# Designing a minibinder for a plasmid stabilization system protein

The target is a plasmid stabilization system protein from Candidatus Jettenia. Its binding site spans a strand near the start of the chain and the helices that follow, mixing hydrophobic and charged side chains.

Target sequence: MAWTIAFKKDVFKFLDKQDAKVQERIKESLRTLLACLNKGTMPQSEIDIKRLKGKRKGFMRMRIGKIRLLFKIETSLQKVTIYAINGFVAQSRINI

Starting binder, 63 residues: ENEEYTFSPEFRREAKEAVSRVVGRFSLREQFRLFRRKFPDLSEEEAKYVFWIATIMLPMIRQ

The two are predicted to dock like this:
């Protein structure tokens, strides 16, 4: 498995404060995403993912029940970076 | 400014190997405690992050 996950520091600190059940749901969805990326596919049938437009062009959104993750995929680095959870964002990265 | 945690690819592999030795054998709290003993130079924040990421990459007791 060559793909990696990263979080912006503020986002991980927020995640760490959530209850364990929420954290495990996010972890499971990220495992599914990574498994697909390692196969060279997109998880179209297993995960609700879409590309964002407008102010957030270049970002993608993953929906896990009521939880929404804002992220980017950098294929050249084989890296997924999480920028927001449920509207919490790394402040300086999203401004338009 | 909002930064990322930075760890070398070699360190990330080492951390993953360490987690693999405890996953499925102990409670999550005990797994983290043992992980911290292996990497005492990490702050608690850094250890939580590295451990959390490593557990994505490995088989876990099904929730």
């Amino acid at each position: 498995m060559a793909w990696t996950i990263a979080f912006k520091k503020d986002v991980f600190k927020f995640l760490d404060k959530q209850d364990a059940k929420v954290q495990e749901r996010i972890k499971e969805s990220l495992r599914t995403l990574l498994a697909c990326l390692n196969k060279g596919t997109m998880p179209q049938s297993e995960i609700d993912i879409k590309r964002l437009k407008g102010k957030r062009k270049g970002f993608m959104r993953m929906r896990i029940g009521k939880i929404r993750l804002l992220f980017k995929i950098e294929t050249s680095l084989q890296k997924v970076t999480i920028y927001a959870i449920n509207g919490f964002v790394a402040q300086s990265r999203i401004n338009i | 400014e909002n930064e990322e945690y930075t760890f070398s690819p070699e360190f990330r592999r080492e951390a993953k190997e360490a987690v693999s030795r405890v996953v499925g054998r102990f409670s999550l709290r005990e797994q983290f405690r043992l992980f911290r003993r292996k990497f005492p130079d990490l702050s608690e924040e850094e250890a939580k992050y590295v451990f959390w990421i490593a557990t994505i990459m490995l088989p876990m007791i099904r929730q």

All structures and outcomes here come from computed predictions, not from measurements of binding.

At the start, the binder's opening loop lies beside target Lys8 and Lys9. Its third helix sets Tyr49, Trp52, Ile53 and Ile56 against a surface that includes target Ile5, Phe7, Phe12 and Leu30. Each variant makes replacements in the running best, initially this starting binder.

1. What happens with aspartate in place of Glu1 and proline in place of Glu4? The pair is expected to help, and becomes the running best. Glu4's salt bridges to target Lys8 and Lys79 give way to proline packing against target Ala6, Phe7 and Lys8, while binder Asn2 takes over from Glu3 in pairing with the backbone of target Lys9. Position 1 only grazes the target either way. Proline may steady the loop, though its effect is not isolated.

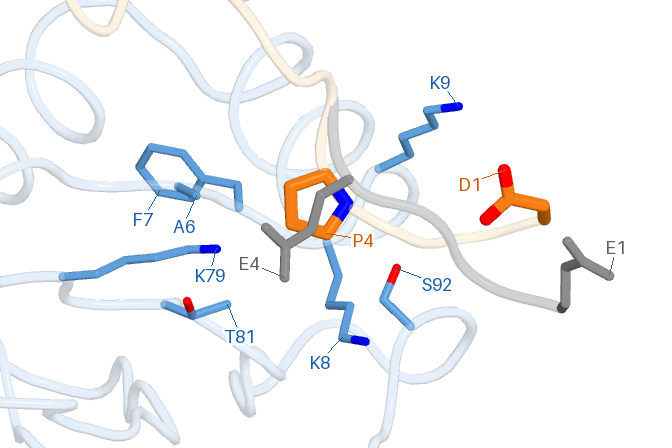
Aspartate in place of Glu1 and proline in place of Glu4 near target Ala6 to Lys9, with old side chains gray, new ones orange and target residues blue. Only one of the repeated predictions is pictured each time, with dashes for its possible hydrogen bonds; a bond that most other predictions lack is treated as absent in the text.

2. How about aspartate in place of Glu45 and leucine in place of Met60? Little change is predicted, so the running best stays. The shorter aspartate loses a salt bridge to target Lys13, while leucine rests against target Arg31 where methionine had no consistent contact. The effects may cancel, or both may be small.

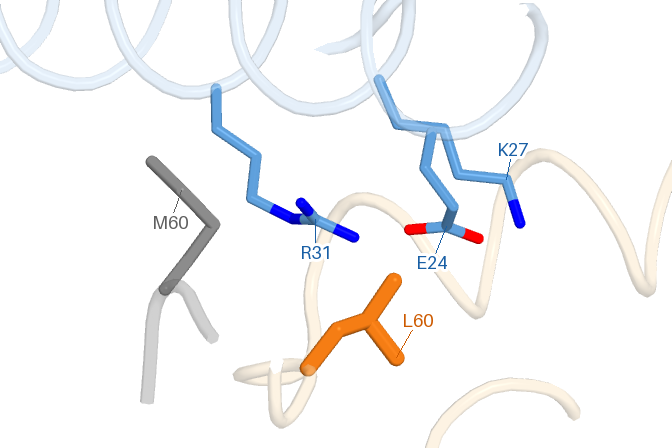
Leucine in place of Met60 near target Arg31, with the old binder overlaid on the new pose.

3. What does arginine in place of Lys16 do? It is expected to make no real difference and is not kept. Lysine, in the binder's first helix, only brushes target Met1, and arginine finds no lasting partner.

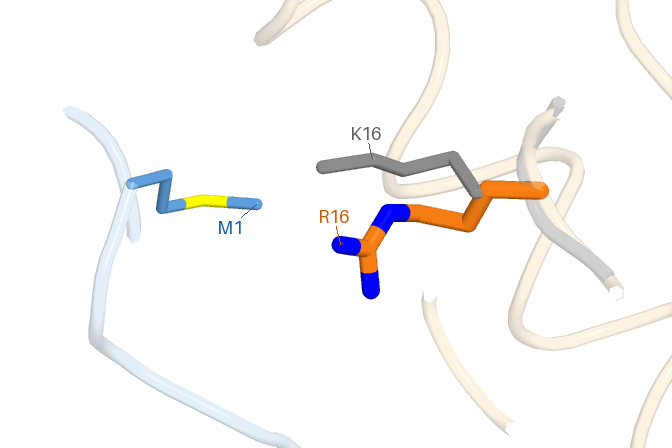
Arginine in place of Lys16, shown with target Met1.

4. What comes of tyrosine in place of Trp52 and valine in place of Ile56? The prediction is about level, leaving the running best unchanged. Tyrosine keeps tryptophan's contacts with target Phe7, Phe12, Leu15 and Lys27, loses Leu30, and hydrogen-bonds to the backbone of Gln23 and Lys27. Valine holds target Lys27 and Leu30 but loses Arg31. Smaller side chains of similar character seem tolerated here.

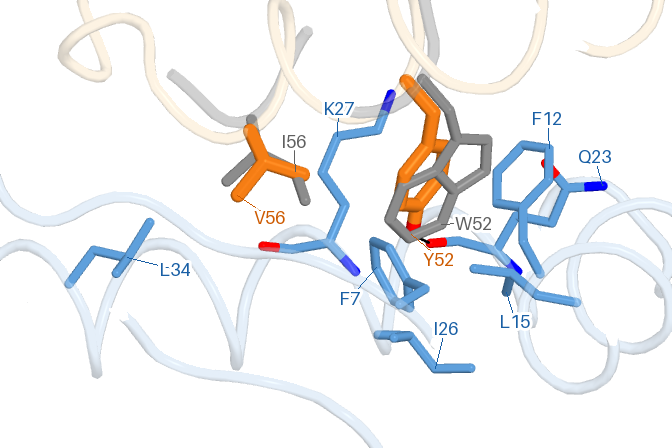
Tyrosine in place of Trp52 and valine in place of Ile56 among target Phe7, Phe12, Leu15 and Lys27.

5. How does glutamine in place of Glu45 fare? It is expected neither to help nor to hurt, and is set aside. Removing the charge removes the salt bridge to target Lys13, suggesting, as variant 2 does, that this bridge contributes little.

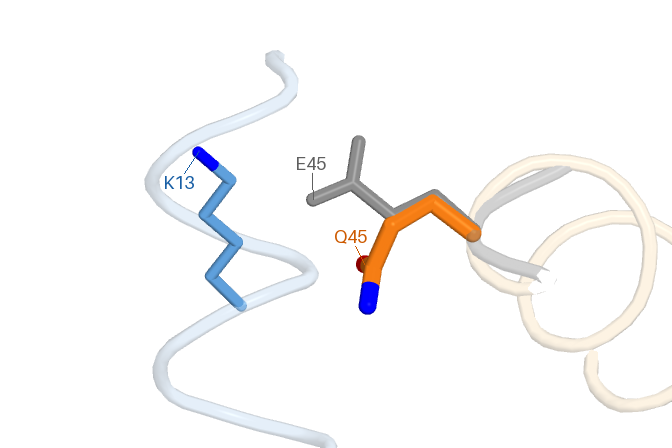
Glutamine in place of Glu45 beside target Lys13.

6. What about aspartate in place of Tyr49 and lysine in place of Pro59? These are expected to hurt badly and are dropped. Tyrosine lies against target Phe7 and Phe12 and hydrogen-bonds to Phe7's backbone, whereas aspartate retains only Phe12. Lysine meets target Arg31, where proline had no regular contact. An acid beside aromatic rings could be costly, as could two neighboring positive charges.

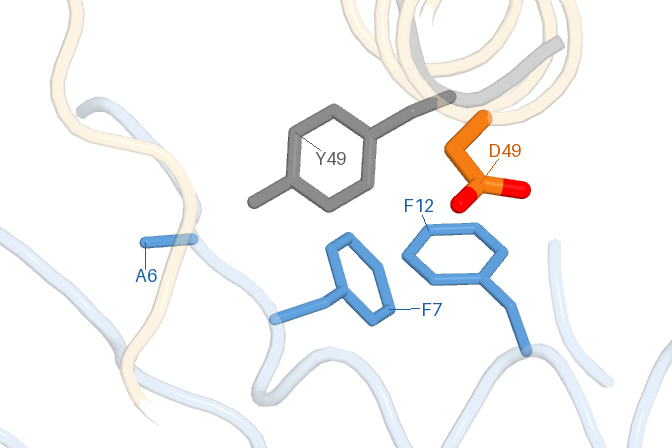
Aspartate in place of Tyr49 near target Phe7 and Phe12.

7. What follows from glutamine in place of Glu3 and valine in place of Pro4? The combination is expected to hurt, so the running best stands. Position 3 loses its salt bridge to target Lys8, and valine touches Lys8 without proline's reach to target Ala6 and Phe7. Backbone pairing with target Lys9 slips from binder Asn2 back to position 3, perhaps a poorer seating for the loop.

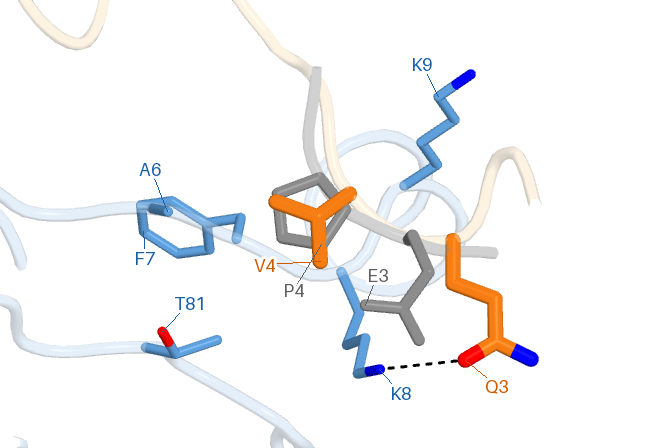
Glutamine in place of Glu3 and valine in place of Pro4 along target Ala6 to Lys9.

8. How do serine in place of Asp1 and methionine in place of Tyr49 perform? Together they are expected to hurt, and neither is kept. Position 1 still just skims target Lys9. Methionine keeps target Phe12 but gives up both the packing and the hydrogen bond with Phe7.

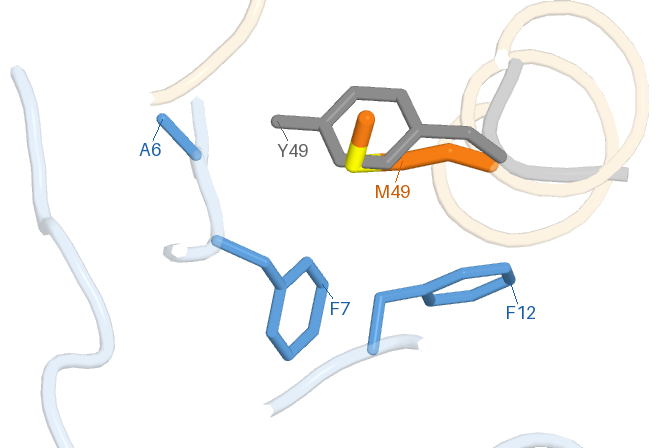
Methionine in place of Tyr49 near target Ala6, Phe7 and Phe12.

9. And methionine in place of Tyr49 alone? This too is expected to hurt and is discarded, so the previous setback does not require serine at position 1. The same contacts with target Phe7 disappear, though the cost could instead reflect how methionine's long, flexible side chain fits here.

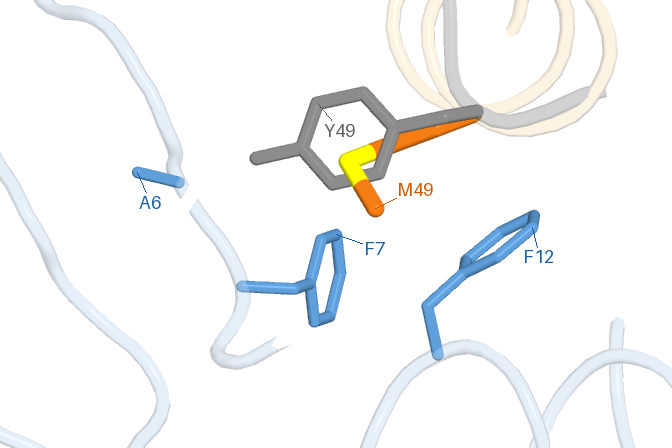
Methionine alone in place of Tyr49, with target Phe7 and Phe12.

10. What happens with glutamine in place of both Ile53 and Ile56? The change is expected to hurt severely and is rejected. Ile53 sits against target Ile5 and Phe7, and Ile56 against target Lys27, Leu30 and Arg31. With the glutamines, the binder cannot be placed reliably at all. Polar amides probably suit this largely hydrophobic patch poorly, though either position could be responsible.

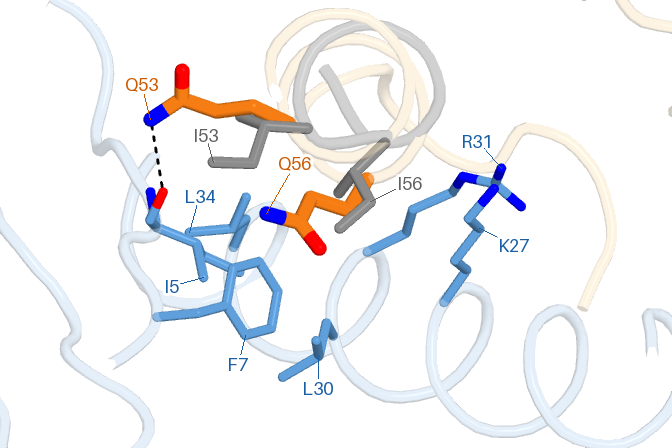
Glutamines in place of Ile53 and Ile56, shown with target Ile5, Phe7 and Leu30.

11. What does leucine in place of Thr55 do? It is expected to help, giving a new running best. Threonine's hydrogen bond to target Lys27 goes, while the backbone bond to target Arg31 remains. Nearby, binder Trp52 gains packing with target Gln23 and Ile26, losing its Gln23 hydrogen bond and Leu30 contact. These trades do not clearly explain the gain, but leucine's greater preference for helices may contribute.

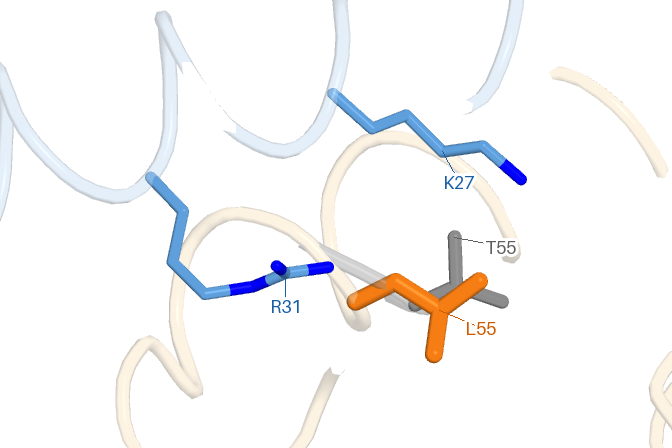
Leucine in place of Thr55 beside target Lys27 and Arg31.

12. How about lysine in place of Glu44 and serine in place of Tyr49? This variant is expected to help, and both replacements carry forward. Position 44 has no stable target contact before or after. Serine keeps target Phe12 and loses Phe7, just as aspartate and methionine did, so that loss alone cannot explain their results. Elsewhere, binder Leu28 gains contact with target Gln23 and Glu24, and binder Leu55 with target Lys27. A small, neutral residue may let the binder settle differently, but the charge reversal at 44 could also matter.

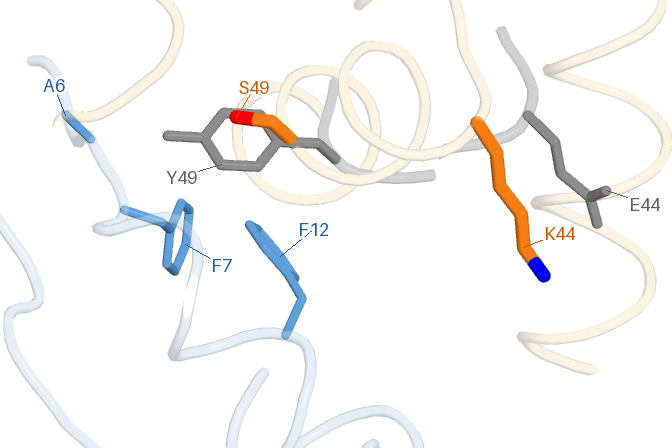
Lysine in place of Glu44 and serine in place of Tyr49, with target Phe7 and Phe12.

13. What comes of tyrosine in place of Lys48 and phenylalanine in place of Met57? They are expected to hurt, and the running best holds. Tyrosine stays against target Phe12 but turns the salt bridge with target Asp16 into a hydrogen bond. Phenylalanine extends methionine's contact with target Thr4 to Trp3, Ile5 and Leu34, while binder Ile56 loses target Ile5. Crowding or the lost charge may outweigh the extra contacts, even though binder Arg29 forms its own bridge to target Asp16.

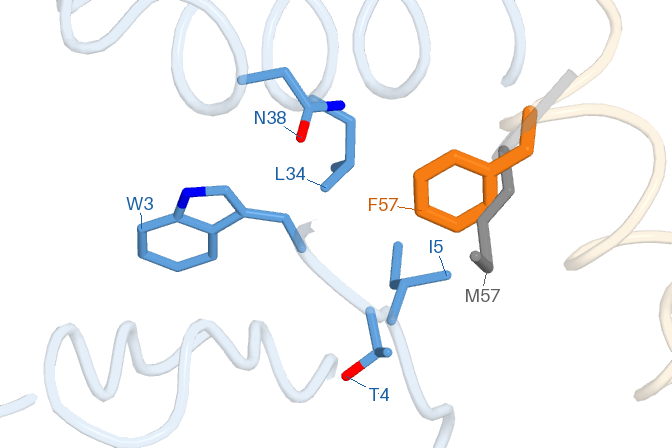
Phenylalanine in place of Met57 near target Trp3, Thr4, Ile5 and Leu34.

14. How do tyrosine in place of Leu28 and lysine in place of Leu55 fare? The pair is expected to hurt greatly and is left behind. Position 28, in the binder's second helix, loses its hold on target Gln23 and Glu24. Lysine keeps leucine's contacts but brings a positive charge close to target Lys27. Lost packing and repulsion are both plausible causes.

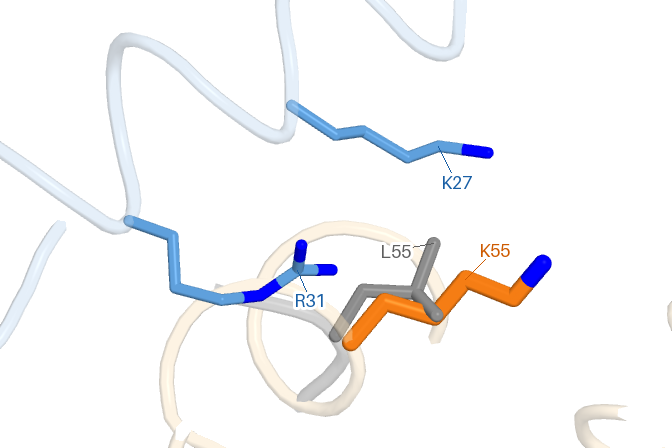
Lysine in place of Leu55 beside target Lys27 and Arg31.

15. What about serine in place of both Pro4 and Leu28? Expected to hurt substantially, this variant is not adopted. Ser4 hydrogen-bonds to the backbone of target Phe7 but loses proline's packing, and Ser28 lets go of target Gln23 and Glu24. Binder Asn2 also loses its backbone pairing with target Lys9, and binder Glu3 its bridge to target Lys8. Two separate patches appear to loosen at once.

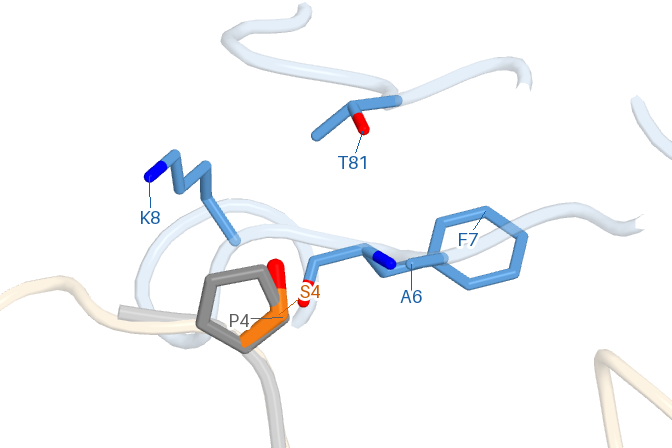
Serine in place of Pro4 near target Ala6, Phe7 and Lys8.

16. What follows from glutamate in place of Asp1 and asparagine in place of Glu3? These are expected to hurt a great deal, so the running best remains. Position 1 stays at the fringe, while asparagine trades the salt bridge to target Lys8 for glancing contacts. As in variant 7, the lost charge may matter, though neither variant isolates it.

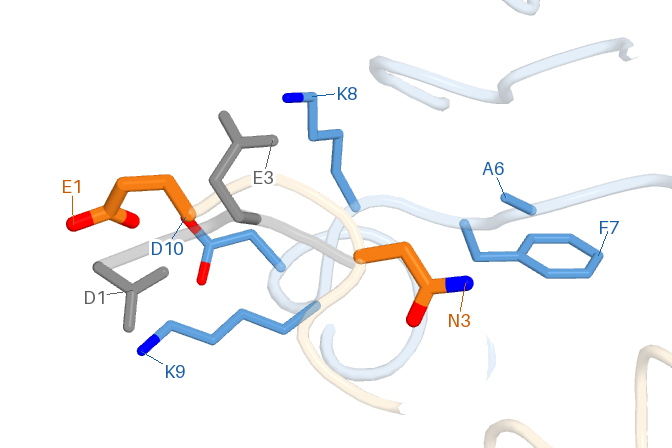
Glutamate in place of Asp1 and asparagine in place of Glu3 near target Lys8 and Lys9.

The overall best is variant 12, which carries Asp1, Pro4, Lys44, Ser49 and Leu55. It is predicted to be far better than the starting binder, with a confidently modelled interface.

Final sequence: DNEPYTFSPEFRREAKEAVSRVVGRFSLREQFRLFRRKFPDLSKEEAKSVFWIALIMLPMIRQ

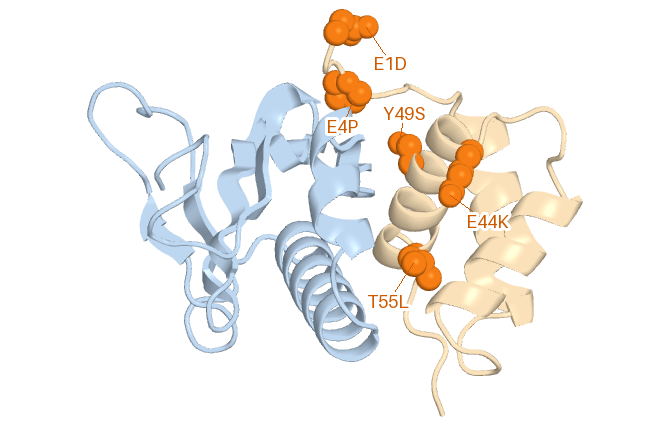
The final complex, with the target pale blue, the binder pale orange and side chains that differ from the start as orange spheres.

The predictions favor a hydrophobic face on the binder's third helix: an aromatic residue at 52 against target Phe7, Phe12 and Leu15, and branched nonpolar residues at 53 and 56 covering target Ile5, Phe7 and Leu30. Around that core, they favor leucine at 55 beside target Lys27. On the evidence of paired replacements, they also favor leucine at 28, lysine at 48 facing target Asp16, and serine at 49 together with lysine at 44. In the binder's opening loop, the preferred arrangement has Pro4 against target Ala6 to Lys8, Glu3 bridging to target Lys8, and Asn2 paired with the backbone of target Lys9.

The predictions disfavor making 53 and 56 both polar, or putting methionine at 49. With less certainty about the individual cause, they also argue against aspartate at 49, a positive charge at 55, aromatic rings at both 48 and 57, and giving up Glu3, Pro4 or Leu28.